How does a small protein cover a greasy patch that is ringed with charges? Nonpolar side chains favor burial, while charged ones need water or an opposite charge nearby. A minibinder faces this problem on a polymerase nucleotidyl transferase domain-containing protein from Cytophagales, where the site mixes leucines, isoleucine and phenylalanines with acidic and basic residues.

Target sequence: MITAVQNKQQVFERVQSHQSALKQFGAARLGLFGSFVRDEQTVDSDVDIVVKFQEGQKKIRNLLDMADYLEALMGRKTDLLTWEGMAEFVRKYVSNEVEFISFTD

Starting binder: MLKRFPGNHVIVKSHEGLEEALDFFDEENLKELYLDVFVDGEHLYVRLERKGDYIILYVGRDKNKLRKFPMTRKDLIENFEDVKYEEYIENQ

All structures and binding effects here come from computation, not experiment. Each mutant is built on and compared with the working design, the best binder up to that point.

## Mutant 1

Q: Which word fits the binding of the T72→I mutant: stronger or weaker?

A: Stronger, by prediction. Either residue in this binder loop makes a backbone hydrogen bond with target G85, but isoleucine also rests against target G85 and A87. Trading a hydroxyl for hydrocarbon probably suits these small residues. T72→I joins the working design.

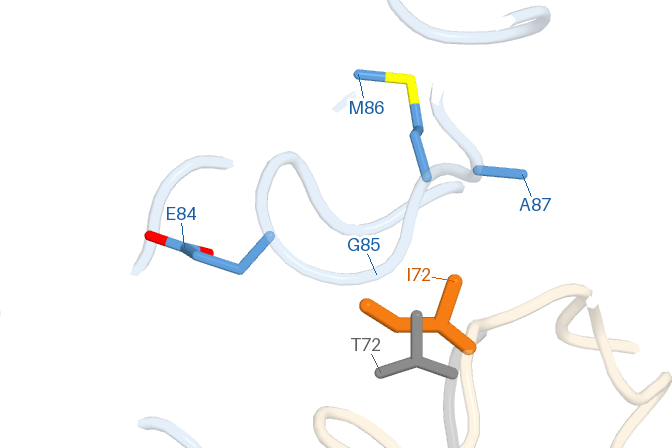
T72→I beside target E84, G85, M86 and A87, with the old side chain gray, the new one orange and target residues blue. Each close-up shows one of several predicted models, with close polar atoms joined by dashes; some don't hold up in repeat predictions, and the text doesn't count them.

## Mutant 2

Q: Can you tell whether R67→K/P70→L damages the interface?

A: Yes, predicted binding suffers badly. In binder strand 5, R67 forms salt bridges with target D68 and E71, and P70 lies against target L81. The mutant cannot be placed reliably on the target, so its contacts are unknown, and this result alone cannot divide the blame. Both mutations are dropped.

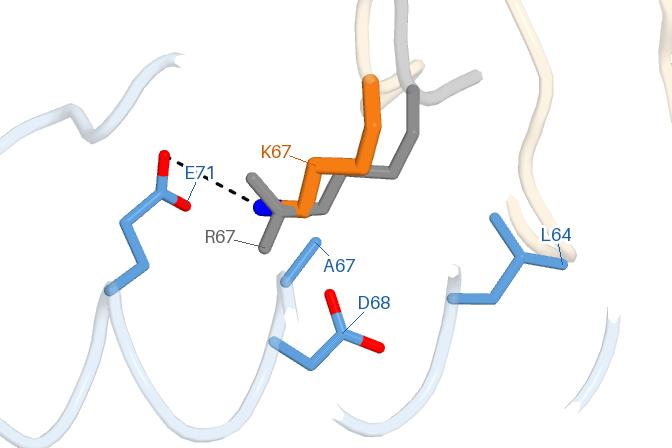
R67→K with target L64, A67, D68 and E71.

## Mutant 3

Q: Would you expect M71→F to bind less well than the working design?

A: Yes, far weaker binding is expected. M71, in binder strand 5, touches target G85, whereas phenylalanine meets target K58 and L63 instead. A rigid ring may fit poorly where a flexible chain can adapt, so methionine stays.

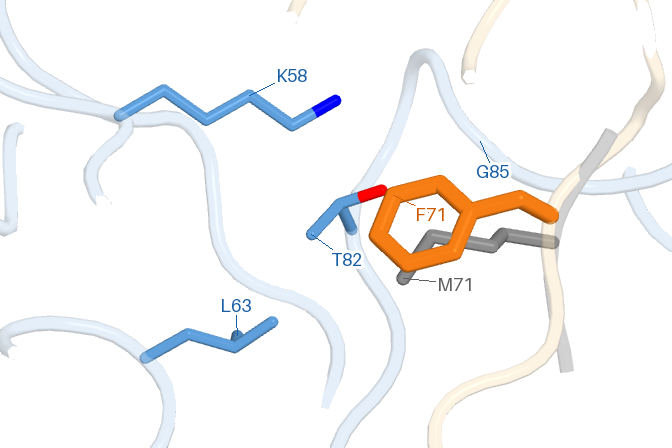
M71→F with target K58, L63, T82 and G85.

## Mutant 4

Q: Is binding stronger or weaker with P70→I?

A: Much weaker, as modelled. Binder P70 sits against target L81, and with isoleucine no dependable bound arrangement emerges. Both mutants lacking this proline share that fate, which suggests that its ring shapes the strand in a way other nonpolar residues cannot. Proline is retained.

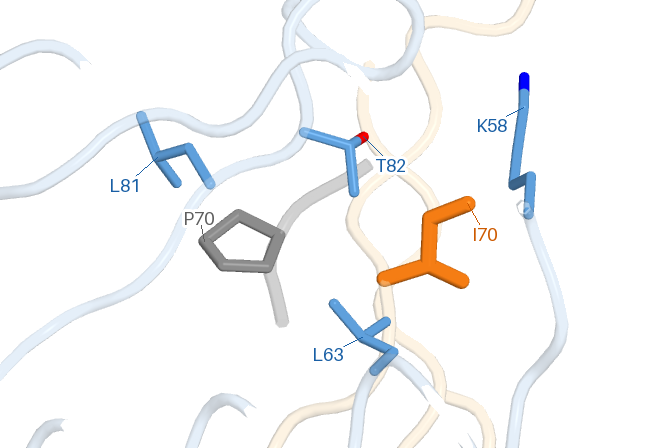
P70→I laid onto the earlier design's pose, with target K58, L63, L81 and T82.

## Mutant 5

Q: Does D75→R harm the interface?

A: Yes, computed binding falls sharply. From binder helix 2, D75 pairs with target K58 and hydrogen-bonds to target T82. Arginine gives up both, bonding to the backbone of target E84 and bringing its positive charge near target R91. The backbone bond from binder I72 to target G85 also disappears. This spot seems to suit a short acid, and D75 stays.

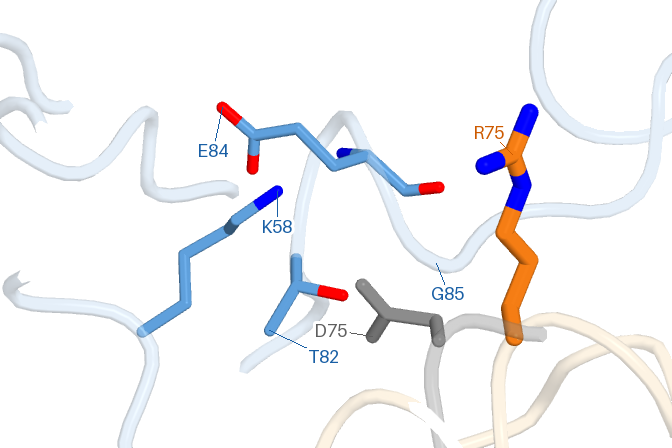
D75→R with target K58, T82, E84 and G85.

## Mutant 6

Q: Should we anticipate poorer binding from N79→F?

A: No, better binding is predicted. N79, in binder helix 2, touches target K58 and I60. Phenylalanine keeps those contacts and the backbone hydrogen bond to I60, while also reaching target F53, K59, L63 and T82. The ring plausibly covers nonpolar surface that the small amide leaves open. N79→F is carried forward.

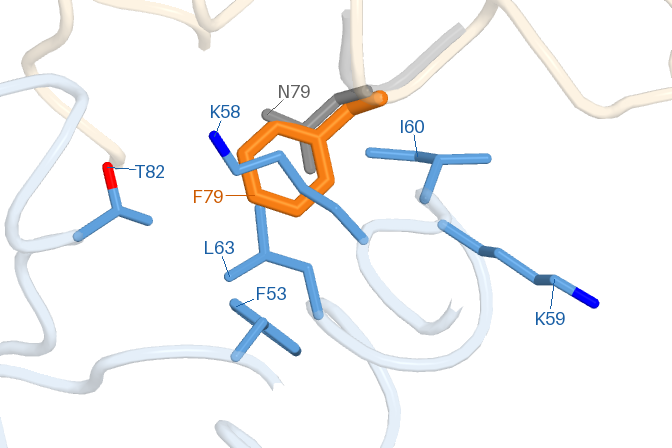
N79→F with target F53, K58, K59, I60, L63 and T82.

## Mutant 7

Q: Pick the word for binding after F79→L/F80→A: stronger or weaker?

A: Weaker, the prediction says. Leucine at binder position 79 no longer reaches target F53 or T82, and alanine only grazes target I60, which binder F80 leans on. Both mutations remove nonpolar bulk, so either or both could be responsible. Neither is kept.

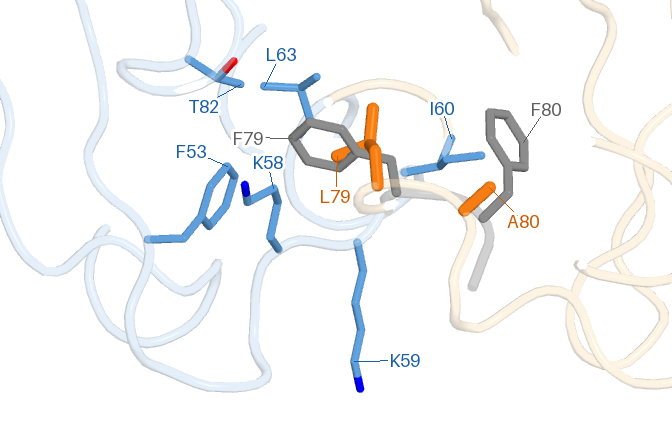
F79→L/F80→A with target F53, K58, K59, I60, L63 and T82.

## Mutant 8

Q: Would you say F80→D damages the interface?

A: Yes, modelled binding suffers greatly. Binder F80's contact with target I60 goes, and aspartate finds no lasting partner. Binder Y54, M71 and F79 also lose touch with target F89, G85 and F53, respectively. A short, strongly hydrated acid may unsettle the surrounding fit. F80 remains.

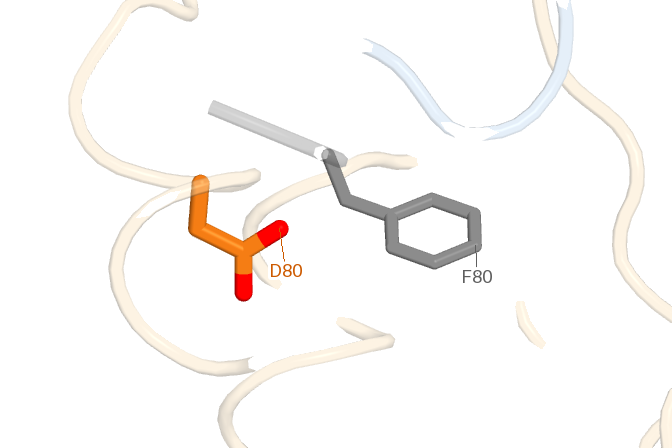
F80→D, with the old binder laid onto the new pose and no target residue close enough to draw.

## Mutant 9

Q: Would one expect F80→K to bind less well than the working design?

A: No, comparable binding is expected. Lysine loses the ring's contact with target I60 but makes a backbone hydrogen bond with target K58, and binder Y54 gains a bond to the backbone of target A87. Such gains may offset the packing lost here and elsewhere, so a ring appears optional. With no advantage to the swap, F80 stays.

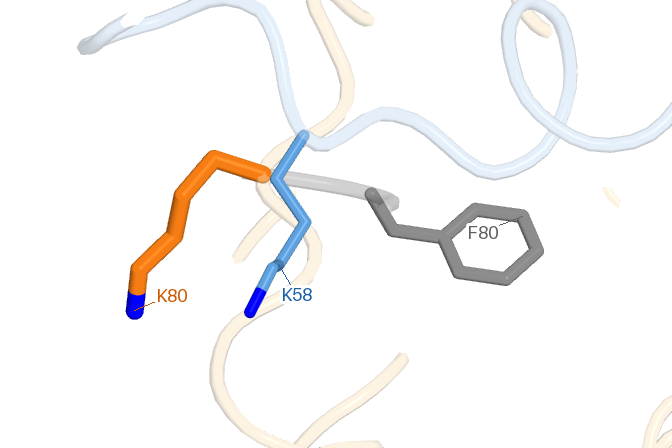
F80→K with target K58, the old binder laid onto the new pose.

## Mutant 10

Q: Stronger or weaker: how does F69→L bind?

A: Far weaker binding is predicted. From binder strand 5, F69 spans target L63, L64, A67 and L80, while leucine reaches only L63. Binder P70 also parts from target L81, and binder I72 loses its backbone bond to target G85. This hydrophobic patch apparently needs the breadth of the ring, which is kept.

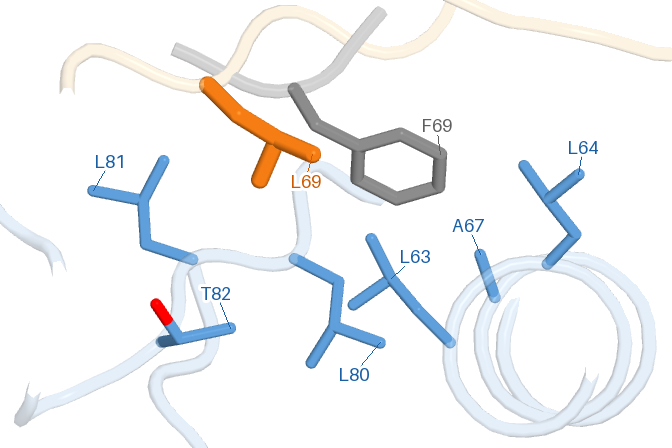
F69→L with target L63, L64, A67, L80, L81 and T82.

## Mutant 11

Q: Can you judge whether R4→K/S14→D hurts the interface?

A: No harm is predicted; binding likely benefits. Both positions lie in binder loops and have no persistent contact with the target before or after. The contacts do not explain the gain, and neither mutation can be credited alone. Both enter the working design.

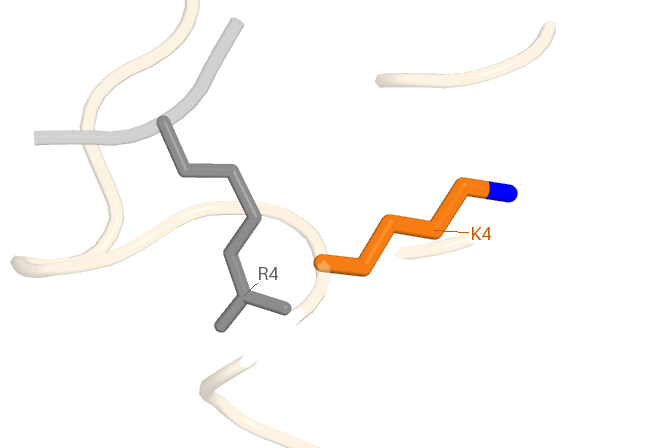
R4→K, with the old binder laid onto the new pose and no target residue near enough to show.

## Mutant 12

Q: Would you anticipate weaker binding from R61→K/R67→A?

A: Yes, the computed binding is weaker. Lysine at binder loop position 61 loses the salt bridge to target D65 yet stays near the target's own positive R61. Alanine at binder position 67 gives up the bridges to target D68 and E71 and merely brushes target L64. Lost charge pairing is the likely cost, though each mutation's share is unknown. Both arginines stay.

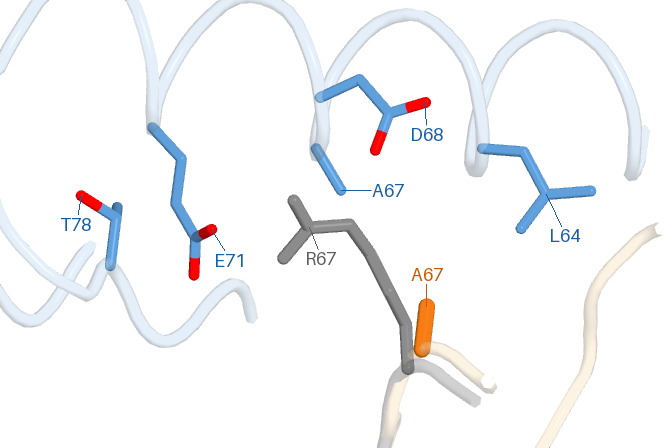
Binder R67→A with target L64, A67, D68, E71 and T78.

## Mutant 13

Q: Which describes binding with K68→R: stronger or weaker?

A: Neither; it is predicted to be about equal. Although it lies between interface residues in binder strand 5, position 68 holds no contact with the target as lysine or arginine. Side chains alternate faces along a strand, so this one probably points away. K68 remains.

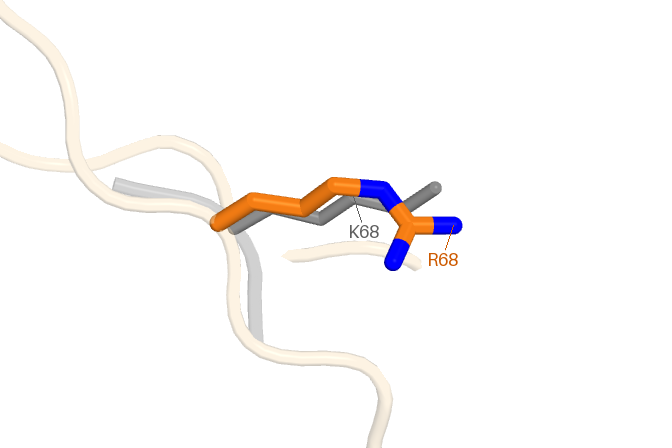
K68→R, with no target residue close enough to draw.

## Mutant 14

Q: Does V46→A damage the interface?

A: Yes, binding is predicted to suffer. Neither residue at this position in binder strand 3 engages the target steadily, so direct contacts give no explanation. Valine favors strands and fills more space than alanine, and it may support the binder's own fold. It is retained.

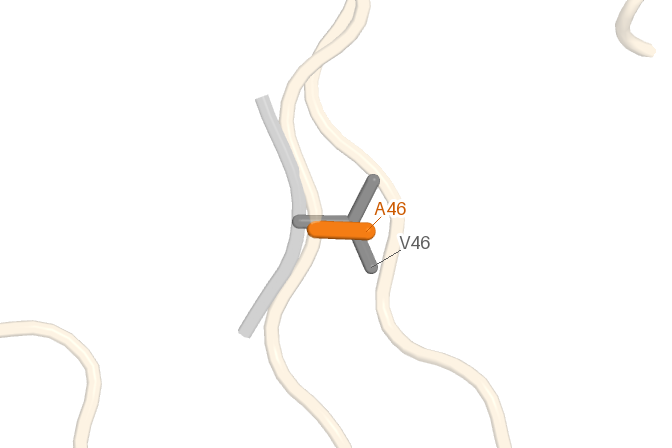
V46→A, with no target residue within drawing range.

## Mutant 15

Q: Should M71→S be expected to bind less well than the working design?

A: Yes, much weaker binding is anticipated. Serine scarcely reaches target G85, where binder M71 rests, and neighboring I72 loses its backbone bond to that glycine. Since phenylalanine also fares poorly, the position seems to need a long but pliable nonpolar chain. M71 stays.

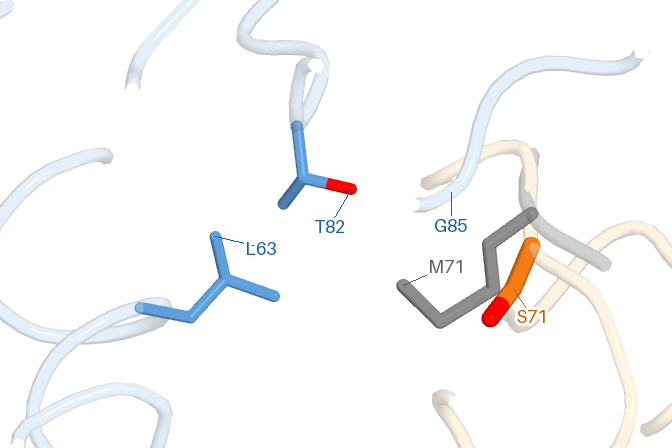
M71→S with target L63, T82 and G85.

## Mutant 16

Q: Choose the word for binding after I72→T: stronger or weaker?

A: Weaker by a wide margin, as computed. Restoring the binder's original threonine preserves the backbone bond with target G85 but removes the packing against target G85 and A87. This supports the inference that isoleucine's nonpolar surface matters, and I72 is kept.

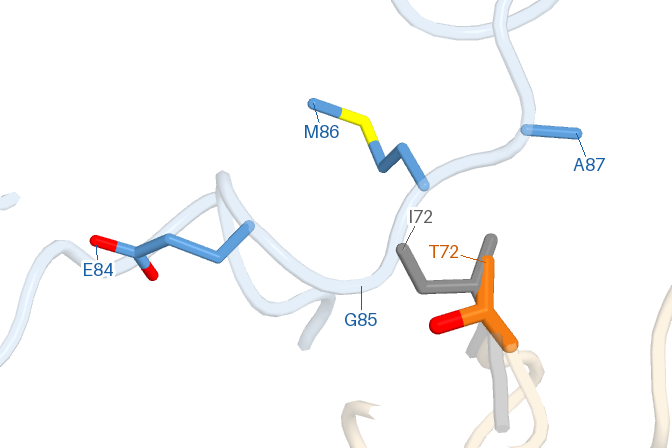
I72→T with target E84, G85, M86 and A87.

## What the target wants

The best design overall is mutant 11, which carries R4→K/S14→D/T72→I/N79→F and is predicted to bind far better than the start, with a confidently modelled interface.

Final binder: MLKKFPGNHVIVKDHEGLEEALDFFDEENLKELYLDVFVDGEHLYVRLERKGDYIILYVGRDKNKLRKFPMIRKDLIEFFEDVKYEEYIENQ

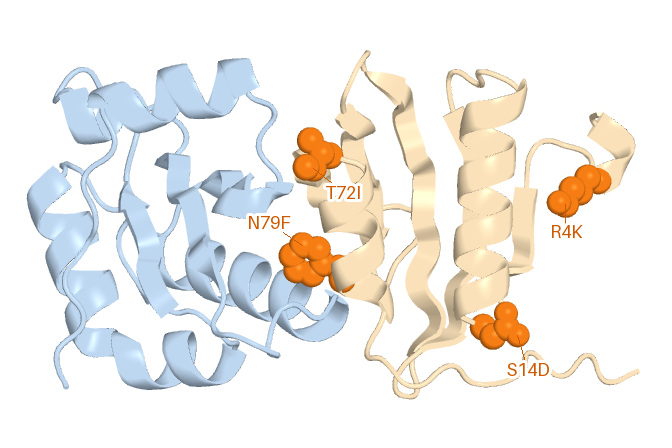
The final complex, with the target pale blue, the binder pale orange and side chains that differ from the start as orange spheres.

The predictions favor two aromatic anchors on the binder: F69 over target L63, L64, A67 and L80, and F79 against target F53, I60 and L63. Around target G85 and A87 they favor flexible methionine at binder position 71 and nonpolar isoleucine at 72, preceded by proline at 70. Binder L44, Y54 and V59 add further packing, though no mutant tests them.

At the rim, the predictions favor complementary charges: an acid at binder position 75 for target K58, and arginines at binder positions 61 and 67, tested only in double mutants, for target D65, D68 and E71. Binder position 80 accepts phenylalanine or lysine, and 68 accepts lysine or arginine. Away from the interface, binder V46 and the K4/D14 pair are preferred for reasons the contacts do not reveal.

On the same predicted evidence, avoid shrinking the binder's aromatic anchors, replacing P70, reversing the charge at 75, or placing phenylalanine or serine at 71, threonine at 72 or aspartate at 80.